The target is a Sel1 repeat family protein from Oceanospirillales.

Target sequence: MKYLLILLITLFFPTVSFGETKESMCLSYVAITGNIKKAHEYQPCLDASDLGIGSAQYSVGMSYGYAGKNDLEERYYRLAANNSNIAAYLSLGHVLRENSPWKAIYWYQRYAATKADGYGYAAILISNLFSELGDASQAEYWLEVCKLSPYKGCTNAYNKKL

Starting nanobody, numbered sequentially along the chain: QVQLVESGGGSVQAGGSLRLSCAASGKIFFVYFMGWFRQAPGKEREGVAALLISSPKTYYADSVKGRFTVSLDNAKNTVYLQMNSLKPEDTALYYCAAILSHPPRRSDKGDYFYWGQGTQVTVSA

Co-folded model of the target and the binder:
């Protein structure tokens, strides 16, 4: 009797996640229709974002960036970063570097720590920010991190403007 | 800041196959999606197939599902479109496109949706 009751309970539980369906609709909309600029107006992207889908949150953030809605862009990048979207780490560095360089360094360091393909690029950006902040020791350390990477742009790191 | 070079277009009879290539260069670590669009004479450009670069998931228009396959060669920074079971309605100019992972900075003006020059695919009955 106990085993029969357990079997009946397992047969009635759904195995399909609603958030995965909304994620697919959102990312197909972005990728296939080329409507990244309108992702913040597309209900499946908003629904997937509300479900904590980092890729949808990042796409909505990019969409707000194209619309010039900078506060919403940053907010959605922070949501995506909290859901382990590593592209959002790099993008947070970019949007924060002019007005909050210490926060930008933090996010660039998060990105570099993933060893993603762009980690050398993040390292040179970190090196430049430390140089601008007067920390030559950290600027040199991150220049060397860049040089150990496959990134080809590690020359003239201290005089590059981004 | 991303350059896209397509190749592999040509003429084929219905039921045939072609493979398109798109080589990317420049700041490719900014690329979020790469994919293929097409435009037939007198029609609007439409999306065909794309993939998410960092965690390759693939996406297809309904009209090409099961016939076309998009794939990535990370070592060559090249995206392929394998086109099987070609139909006359697949005749179009095929463009490679890239969507960058970050829009222009507030002081920048530019489009982060980059296009190749296109390659012609012609499918005869």
């Amino acid at each position: 009797m106990k085993y029969l009751l357990i079997l009946l309970i397992t047969l009635f539980f759904p195995t399909v996640s609603f958030g995965e369906t909304k994620e697919s609709m959102c990312l197909s909309y972005v990728a296939i229709t080329g409507n990244i600029k309108k992702a913040h107006e597309y209900q499946p992207c908003l629904d997937a974002s509300d479900l904590g889908i980092g890729s949808a949150q990042y796409s909505v953030g990019m969409s707000y960036g194209y619309a010039g809605k900078n506060d919403l862009e940053e907010r959605y990048y922070r949501l995506a970063a909290n859901n382990s979207n590593i592209a959002a780490y790099l993008s947070l560095g970019h949007v924060l570097r002019e007005n909050s360089p210490w926060k930008a360094i933090y996010w660039y360091q998060r990105y570099a720590a993933t060893k993603a393909d762009g980690y050398g690029y993040a390292a040179i950006l970190i090196s430049n920010l430390f140089s601008e902040l007067g920390d030559a020791s950290q600027a040199e350390y991150w220049l060397e991190v860049c040089k150990l990477s496959p990134y080809k742009g590690c020359t003239n790191a201290y005089n590059k403007k981004l | 800041q991303v350059q896209l070079v397509e190749s592999g277009g040509g003429s084929v009879q219905a039921g045939g196959s072609l493979r398109l290539s798109c080589a990317a260069s420049g700041k490719i670590f900014f690329v979020y999606f790469m994919g293929w669009f097409r435009q037939a004479p007198g029609k609007e450009r439409e999306g065909v197939a794309a993939l998410l670069i960092s965690s390759p998931k693939t996406y297809y228009a309904d009209s090409v599902k099961g016939r076309f396959t998009v794939s990535l060669d990370n070592a060559k920074n090249t995206v392929y479109l394998q086109m099987n079971s070609l139909k006359p309605e697949d005749t179009a100019l095929y463009y490679c496109a890239a969507i960058l992972s970050h829009p222009p900075r507030r002081s920048d003006k530019g489009d982060y949706f980059y296009w190749g020059q296109g390659t012609q695919v012609t499918v005869s009955a």

All structures and effects on binding described here come from computational prediction, not laboratory measurement.

## Step 1: Positions 29, 30 and 32

The starting nanobody, the first template, changes F to N at position 29, F to Y at 30 and Y to L at 32. These CDR1 residues pack, respectively, against target G118/Y121/Y151, L90/H94/Y121 and Y58/M62. Predicted affinity is much lower. No reliable binding pose emerges, so no mutation can be singled out.

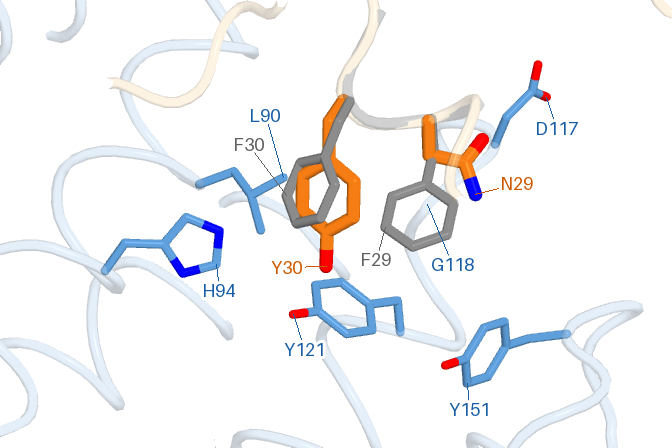
F to N at 29 and F to Y at 30, overlaid on the earlier pose near target H94, Y121 and Y151, with old side chains gray, new ones orange and target residues blue. Throughout, dashed lines are the polar contacts of just the one model drawn; the text follows the consensus of the predictions, so the two can differ.

## Step 2: Position 30

F to D at position 30 replaces the ring lying against target L90, H94 and Y121. Predicted affinity is higher, making this the template. D30 packs against target Y121 and hydrogen-bonds to it, suggesting that this site does not need a large aromatic.

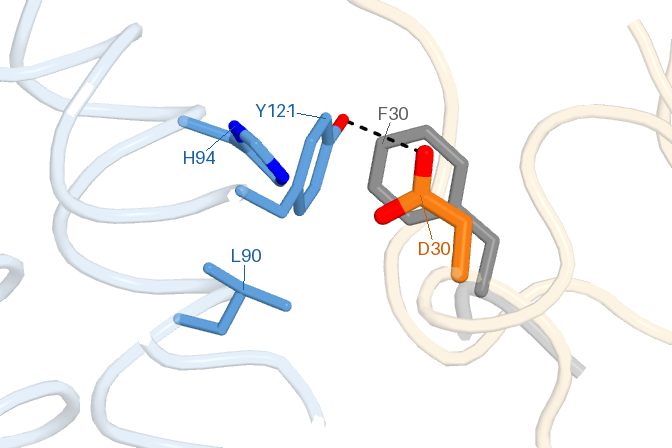
F to D at 30, beside target L90, H94 and Y121.

## Step 3: Positions 105, 112 and 113

CDR3 changes R to D at position 105, Y to I at 112 and F to E at 113. R105 grazes target V95, Y112 contacts target K37 and Y66, and F113 rests on target G34. The variant has lower predicted affinity. I112 keeps the same partners, but E113 only brushes G34, and D105 only the target's C-terminus. Losing aromatic surface may contribute.

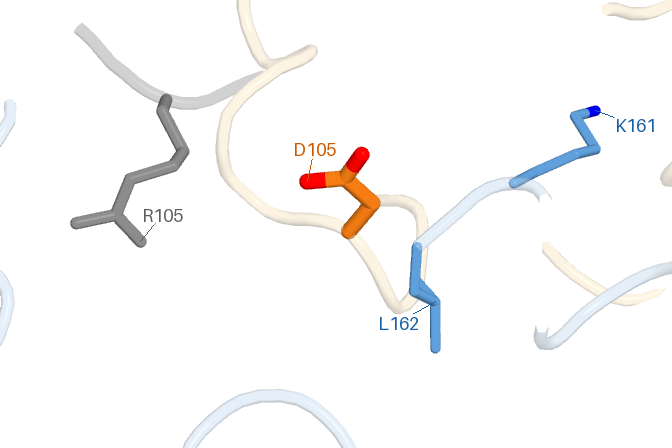
R to D at 105, with the old binder overlaid on the new pose, near target K161 and L162.

## Step 4: Positions 30, 52 and 106

The mutations are D to H at position 30, L to F at 52 and R to P at 106. D30 bonds to target Y121, L52 skims target L27, and R106 has no stable partner. Predicted affinity comes out lower. H30 loses the hydrogen bond, while F52 covers target L27, V30 and A31, possibly crowding binder F33 and A50, which both lose contacts there.

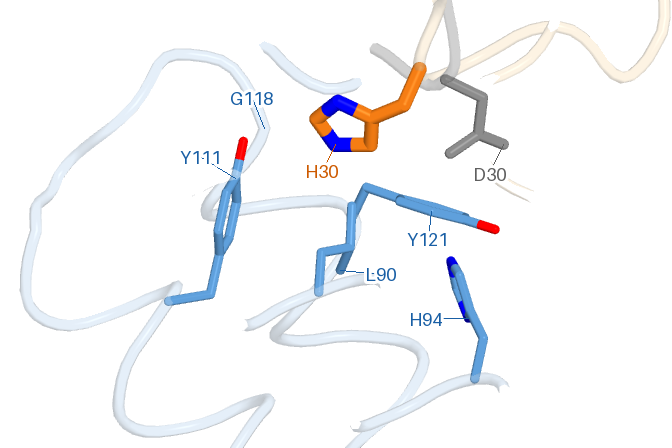
D to H at 30, near target L90, H94 and Y121.

## Step 5: Positions 30 and 50

D to T at position 30 accompanies A to G at 50. D30 bonds to target Y121, and A50 sits against target A31. Much lower affinity is predicted. T30 touches Y121 without the bond, and G50 loses its contact. Removing a close-fitting methyl group may leave a gap, though the effects are inseparable.

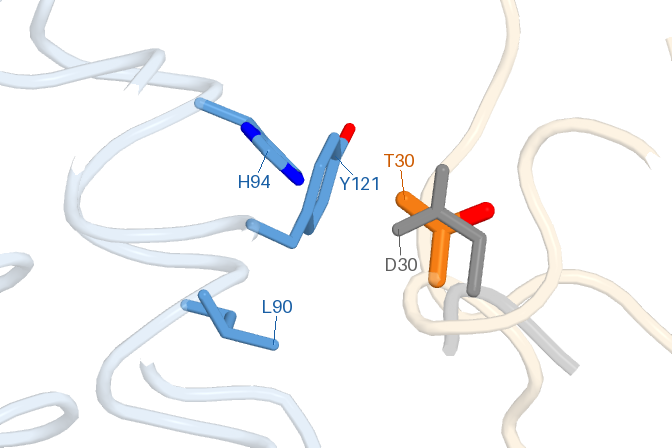
D to T at 30, beside target L90, H94 and Y121.

## Step 6: Positions 30, 33 and 101

This step changes D to S at position 30, F to Y at 33 and S to E at 101. Besides D30's bond to target Y121, the template has F33 against target L27, V30 and A31, and S101 grazing target Y58, M62 and S91. Predicted affinity is far lower. The pose shifts: S30 bonds to target Y111, Y33 loses L27, and E101 meets target A87 and L90. Added polarity probably suits these nonpolar surfaces poorly.

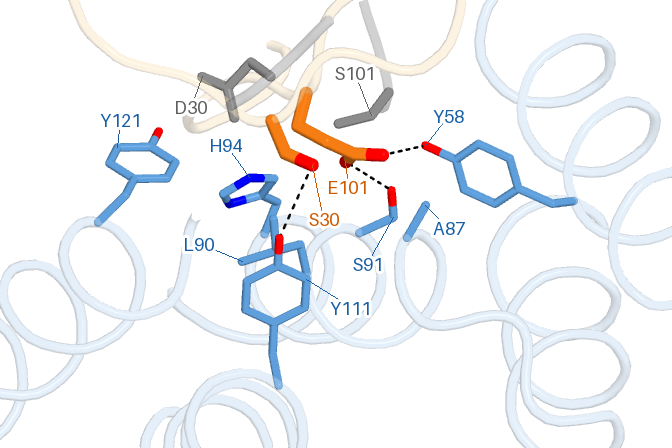
S to E at 101 and D to S at 30, near target A87, L90, Y111 and Y121.

## Step 7: Positions 52, 105 and 113

Here the mutations are L to S at position 52, R to F at 105 and F to Y at 113. L52 and R105 lightly touch target L27 and V95, respectively, while F113 packs against target G34. Predicted affinity is about the same, and the template stays. S52 and F105 find no lasting partners, but Y113 bonds to the G34 backbone and contacts target I36. Small gains and losses may cancel.

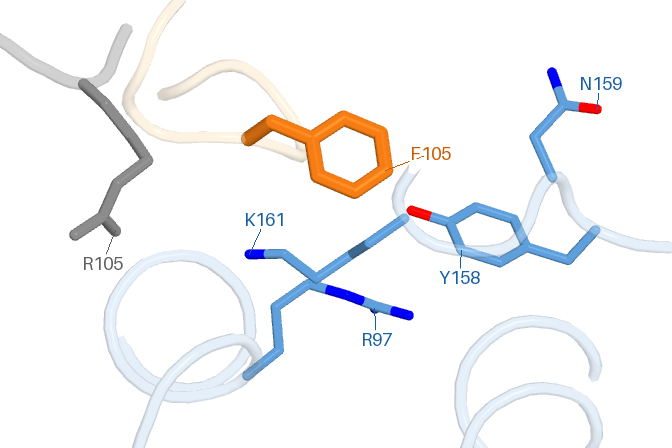
R to F at 105, with the old binder overlaid on the new pose, near target R97, Y158 and K161.

## Step 8: Positions 32, 59 and 102

Y to L at position 32 joins Y to W at 59 and H to F at 102. The old residues contact, respectively, target Y58/M62, L27/S28/A31/I32 and H94. The prediction is for much lower affinity. With no dependable pose, the cause is uncertain, although tryptophan may be too bulky for its site.

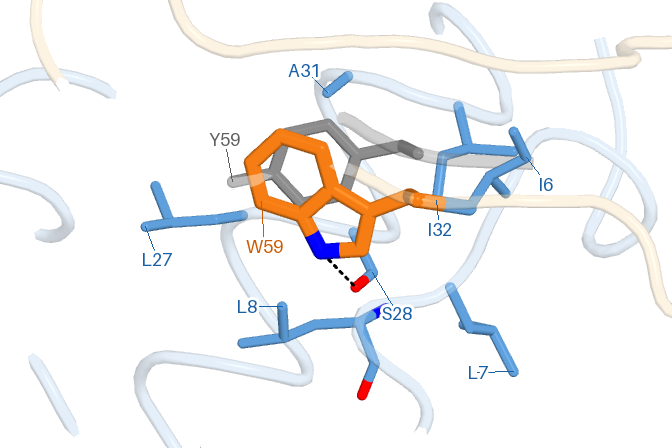
Y to W at 59, with target L27, S28, A31 and I32.

## Step 9: Positions 30, 107 and 108

The binder changes D to L at position 30, S to T at 107 and D to P at 108. Only D30 holds a steady contact, with target Y121. Predicted affinity is higher, and all three mutations enter the template. L30 brushes target L90 and Y121, T107 stays free, and P108 grazes target K37. These faint contacts do not explain the gain; proline may stiffen CDR3.

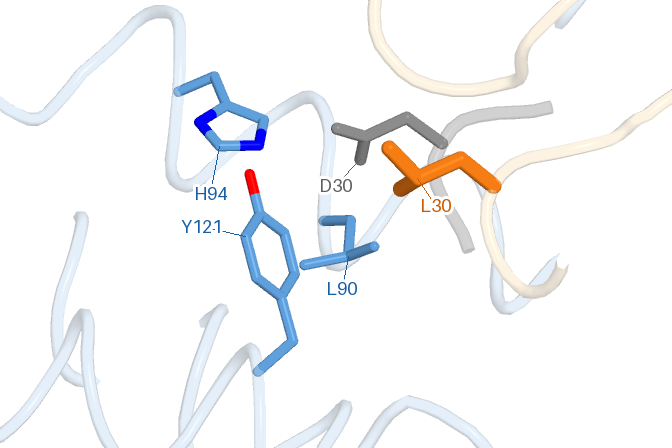
D to L at 30, beside target L90, H94 and Y121.

## Step 10: Positions 32 and 102

Y to L at position 32 is paired with H to P at 102. Y32 packs against target Y58, M62 and A87 and bonds to target N85 and the S55 backbone; H102 contacts target H94. This pair gives higher predicted affinity and becomes the template.

L32 retains Y58 and M62, and P102 also meets M62. Binder I99 gains target V30, P104 takes over H94, and K109 bonds to the target's G65 backbone, suggesting a better-seated CDR3. L32 also appears in steps 1 and 8, so the accompanying mutations evidently matter.

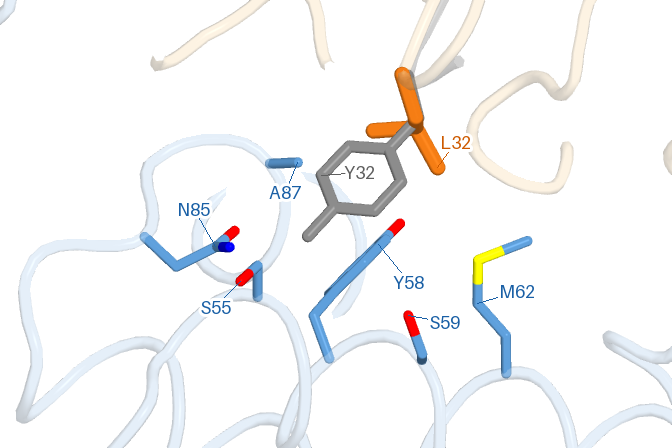
Y to L at 32, near target S55, Y58, M62 and N85.

## Step 11: Positions 32, 59 and 112

The mutations are L to P at position 32, Y to I at 59 and Y to E at 112. L32 contacts target Y58 and M62, and Y59 target L27 and I32. Y112 packs against target I36, M62 and Y66 and bonds to the M62 backbone. Affinity is predicted to be far lower. P32 and I59 keep their partners, but the pose moves and E112 loses M62. Carboxylate is probably a poor substitute for the ring here.

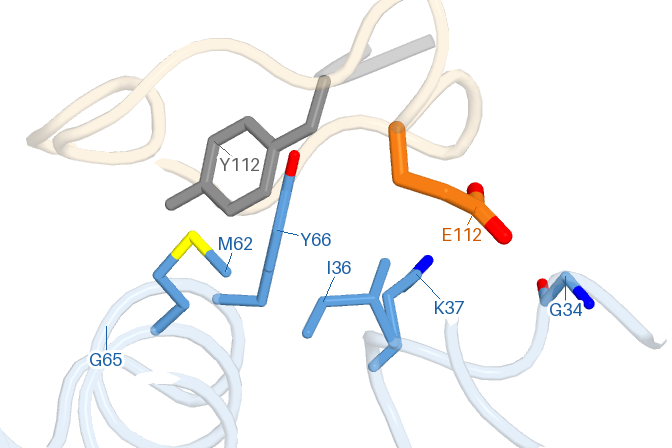
Y to E at 112, near target I36, K37, M62 and Y66.

## Step 12: Positions 29, 30 and 112

F to Q at position 29 comes with L to I at 30 and Y to L at 112. F29 lies against target D117, G118, Y121 and Y151, L30 grazes target L90 and Y121, and Y112 spans target I36, M62 and Y66. Predicted affinity ends up much lower. I30 packs more closely, but Q29 disengages and L112 keeps only Y66. The lost aromatic packing plausibly outweighs the gain.

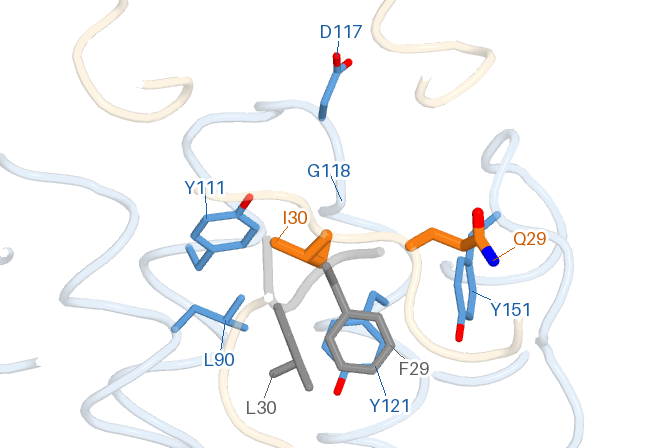
F to Q at 29 and L to I at 30, with the old binder overlaid on the new pose, near target L90, Y121 and Y151.

## Step 13: Positions 29 and 52

F to D at position 29 and L to E at 52 replace the ring against target D117, G118, Y121 and Y151 and a light contact with target L27 and S55. The result is far lower predicted affinity. D29 retains only G118, while E52 remains peripheral. Every polar replacement of F29 accompanies a large loss, suggesting that its ring matters, although none is tested alone.

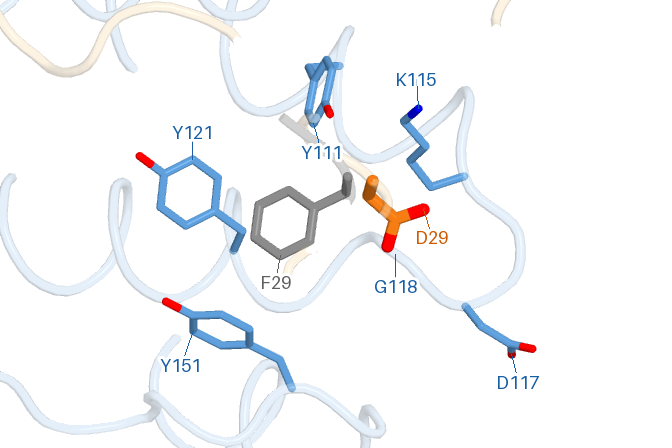
F to D at 29, near target D117, G118, Y121 and Y151.

## Step 14: Position 32

L to M at position 32 alters the side chain contacting target Y58 and M62. Predicted affinity is essentially unchanged, so the template keeps leucine. M32 holds only Y58, apparently enough for a similarly sized nonpolar residue.

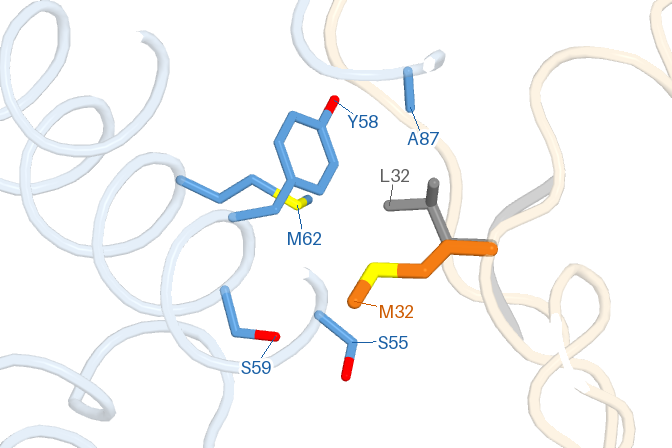
L to M at 32, beside target Y58 and M62.

## Step 15: Position 57

K to H at position 57 replaces a lysine that forms a salt bridge with target E23. The template stands, with predicted affinity about level. H57 merely brushes E23, so the bridge probably contributes little, as is common when charges are exposed to water.

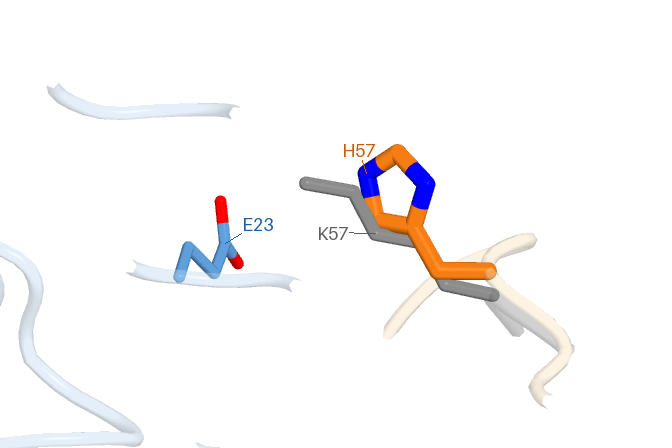
K to H at 57, beside target E23.

## What the predictions favor

The best design comes from step 10 and carries L30, L32, P102, T107 and P108. Its modelled interface is confident, and its predicted affinity is much higher than the start's.

Final sequence: QVQLVESGGGSVQAGGSLRLSCAASGKIFLVLFMGWFRQAPGKEREGVAALLISSPKTYYADSVKGRFTVSLDNAKNTVYLQMNSLKPEDTALYYCAAILSPPPRRTPKGDYFYWGQGTQVTVSA

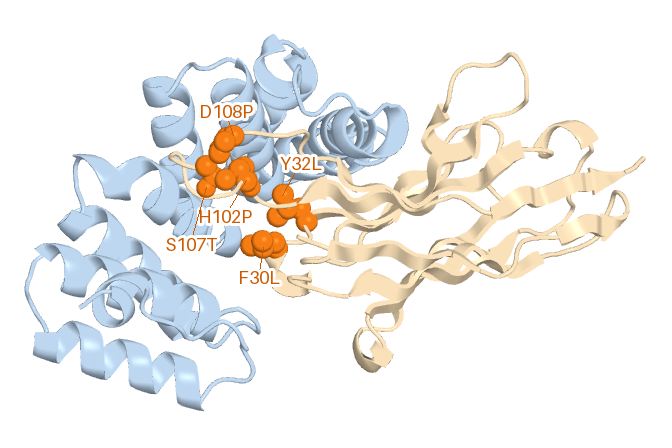
The final complex, with the target pale blue, the binder pale orange and side chains differing from the start as orange spheres.

The predictions favor mostly nonpolar recognition. Binder F29 supplies a ring against target Y121 and Y151, and Y112 a ring and a hydrogen bond around target I36, M62 and Y66. Binder F33, the small A50 and Y59 together cover target L27, V30, A31 and I32. Leucine or methionine suits binder position 32 against target Y58, with P102 alongside at target M62. Position 30 needs no aromatic, and the salt bridge from 57 appears dispensable.

Judging from combined mutations, the changes to avoid are polar replacements at 29, loss of the ring at 112, glycine at 50, glutamate at 101, and extra bulk at 52 or 59.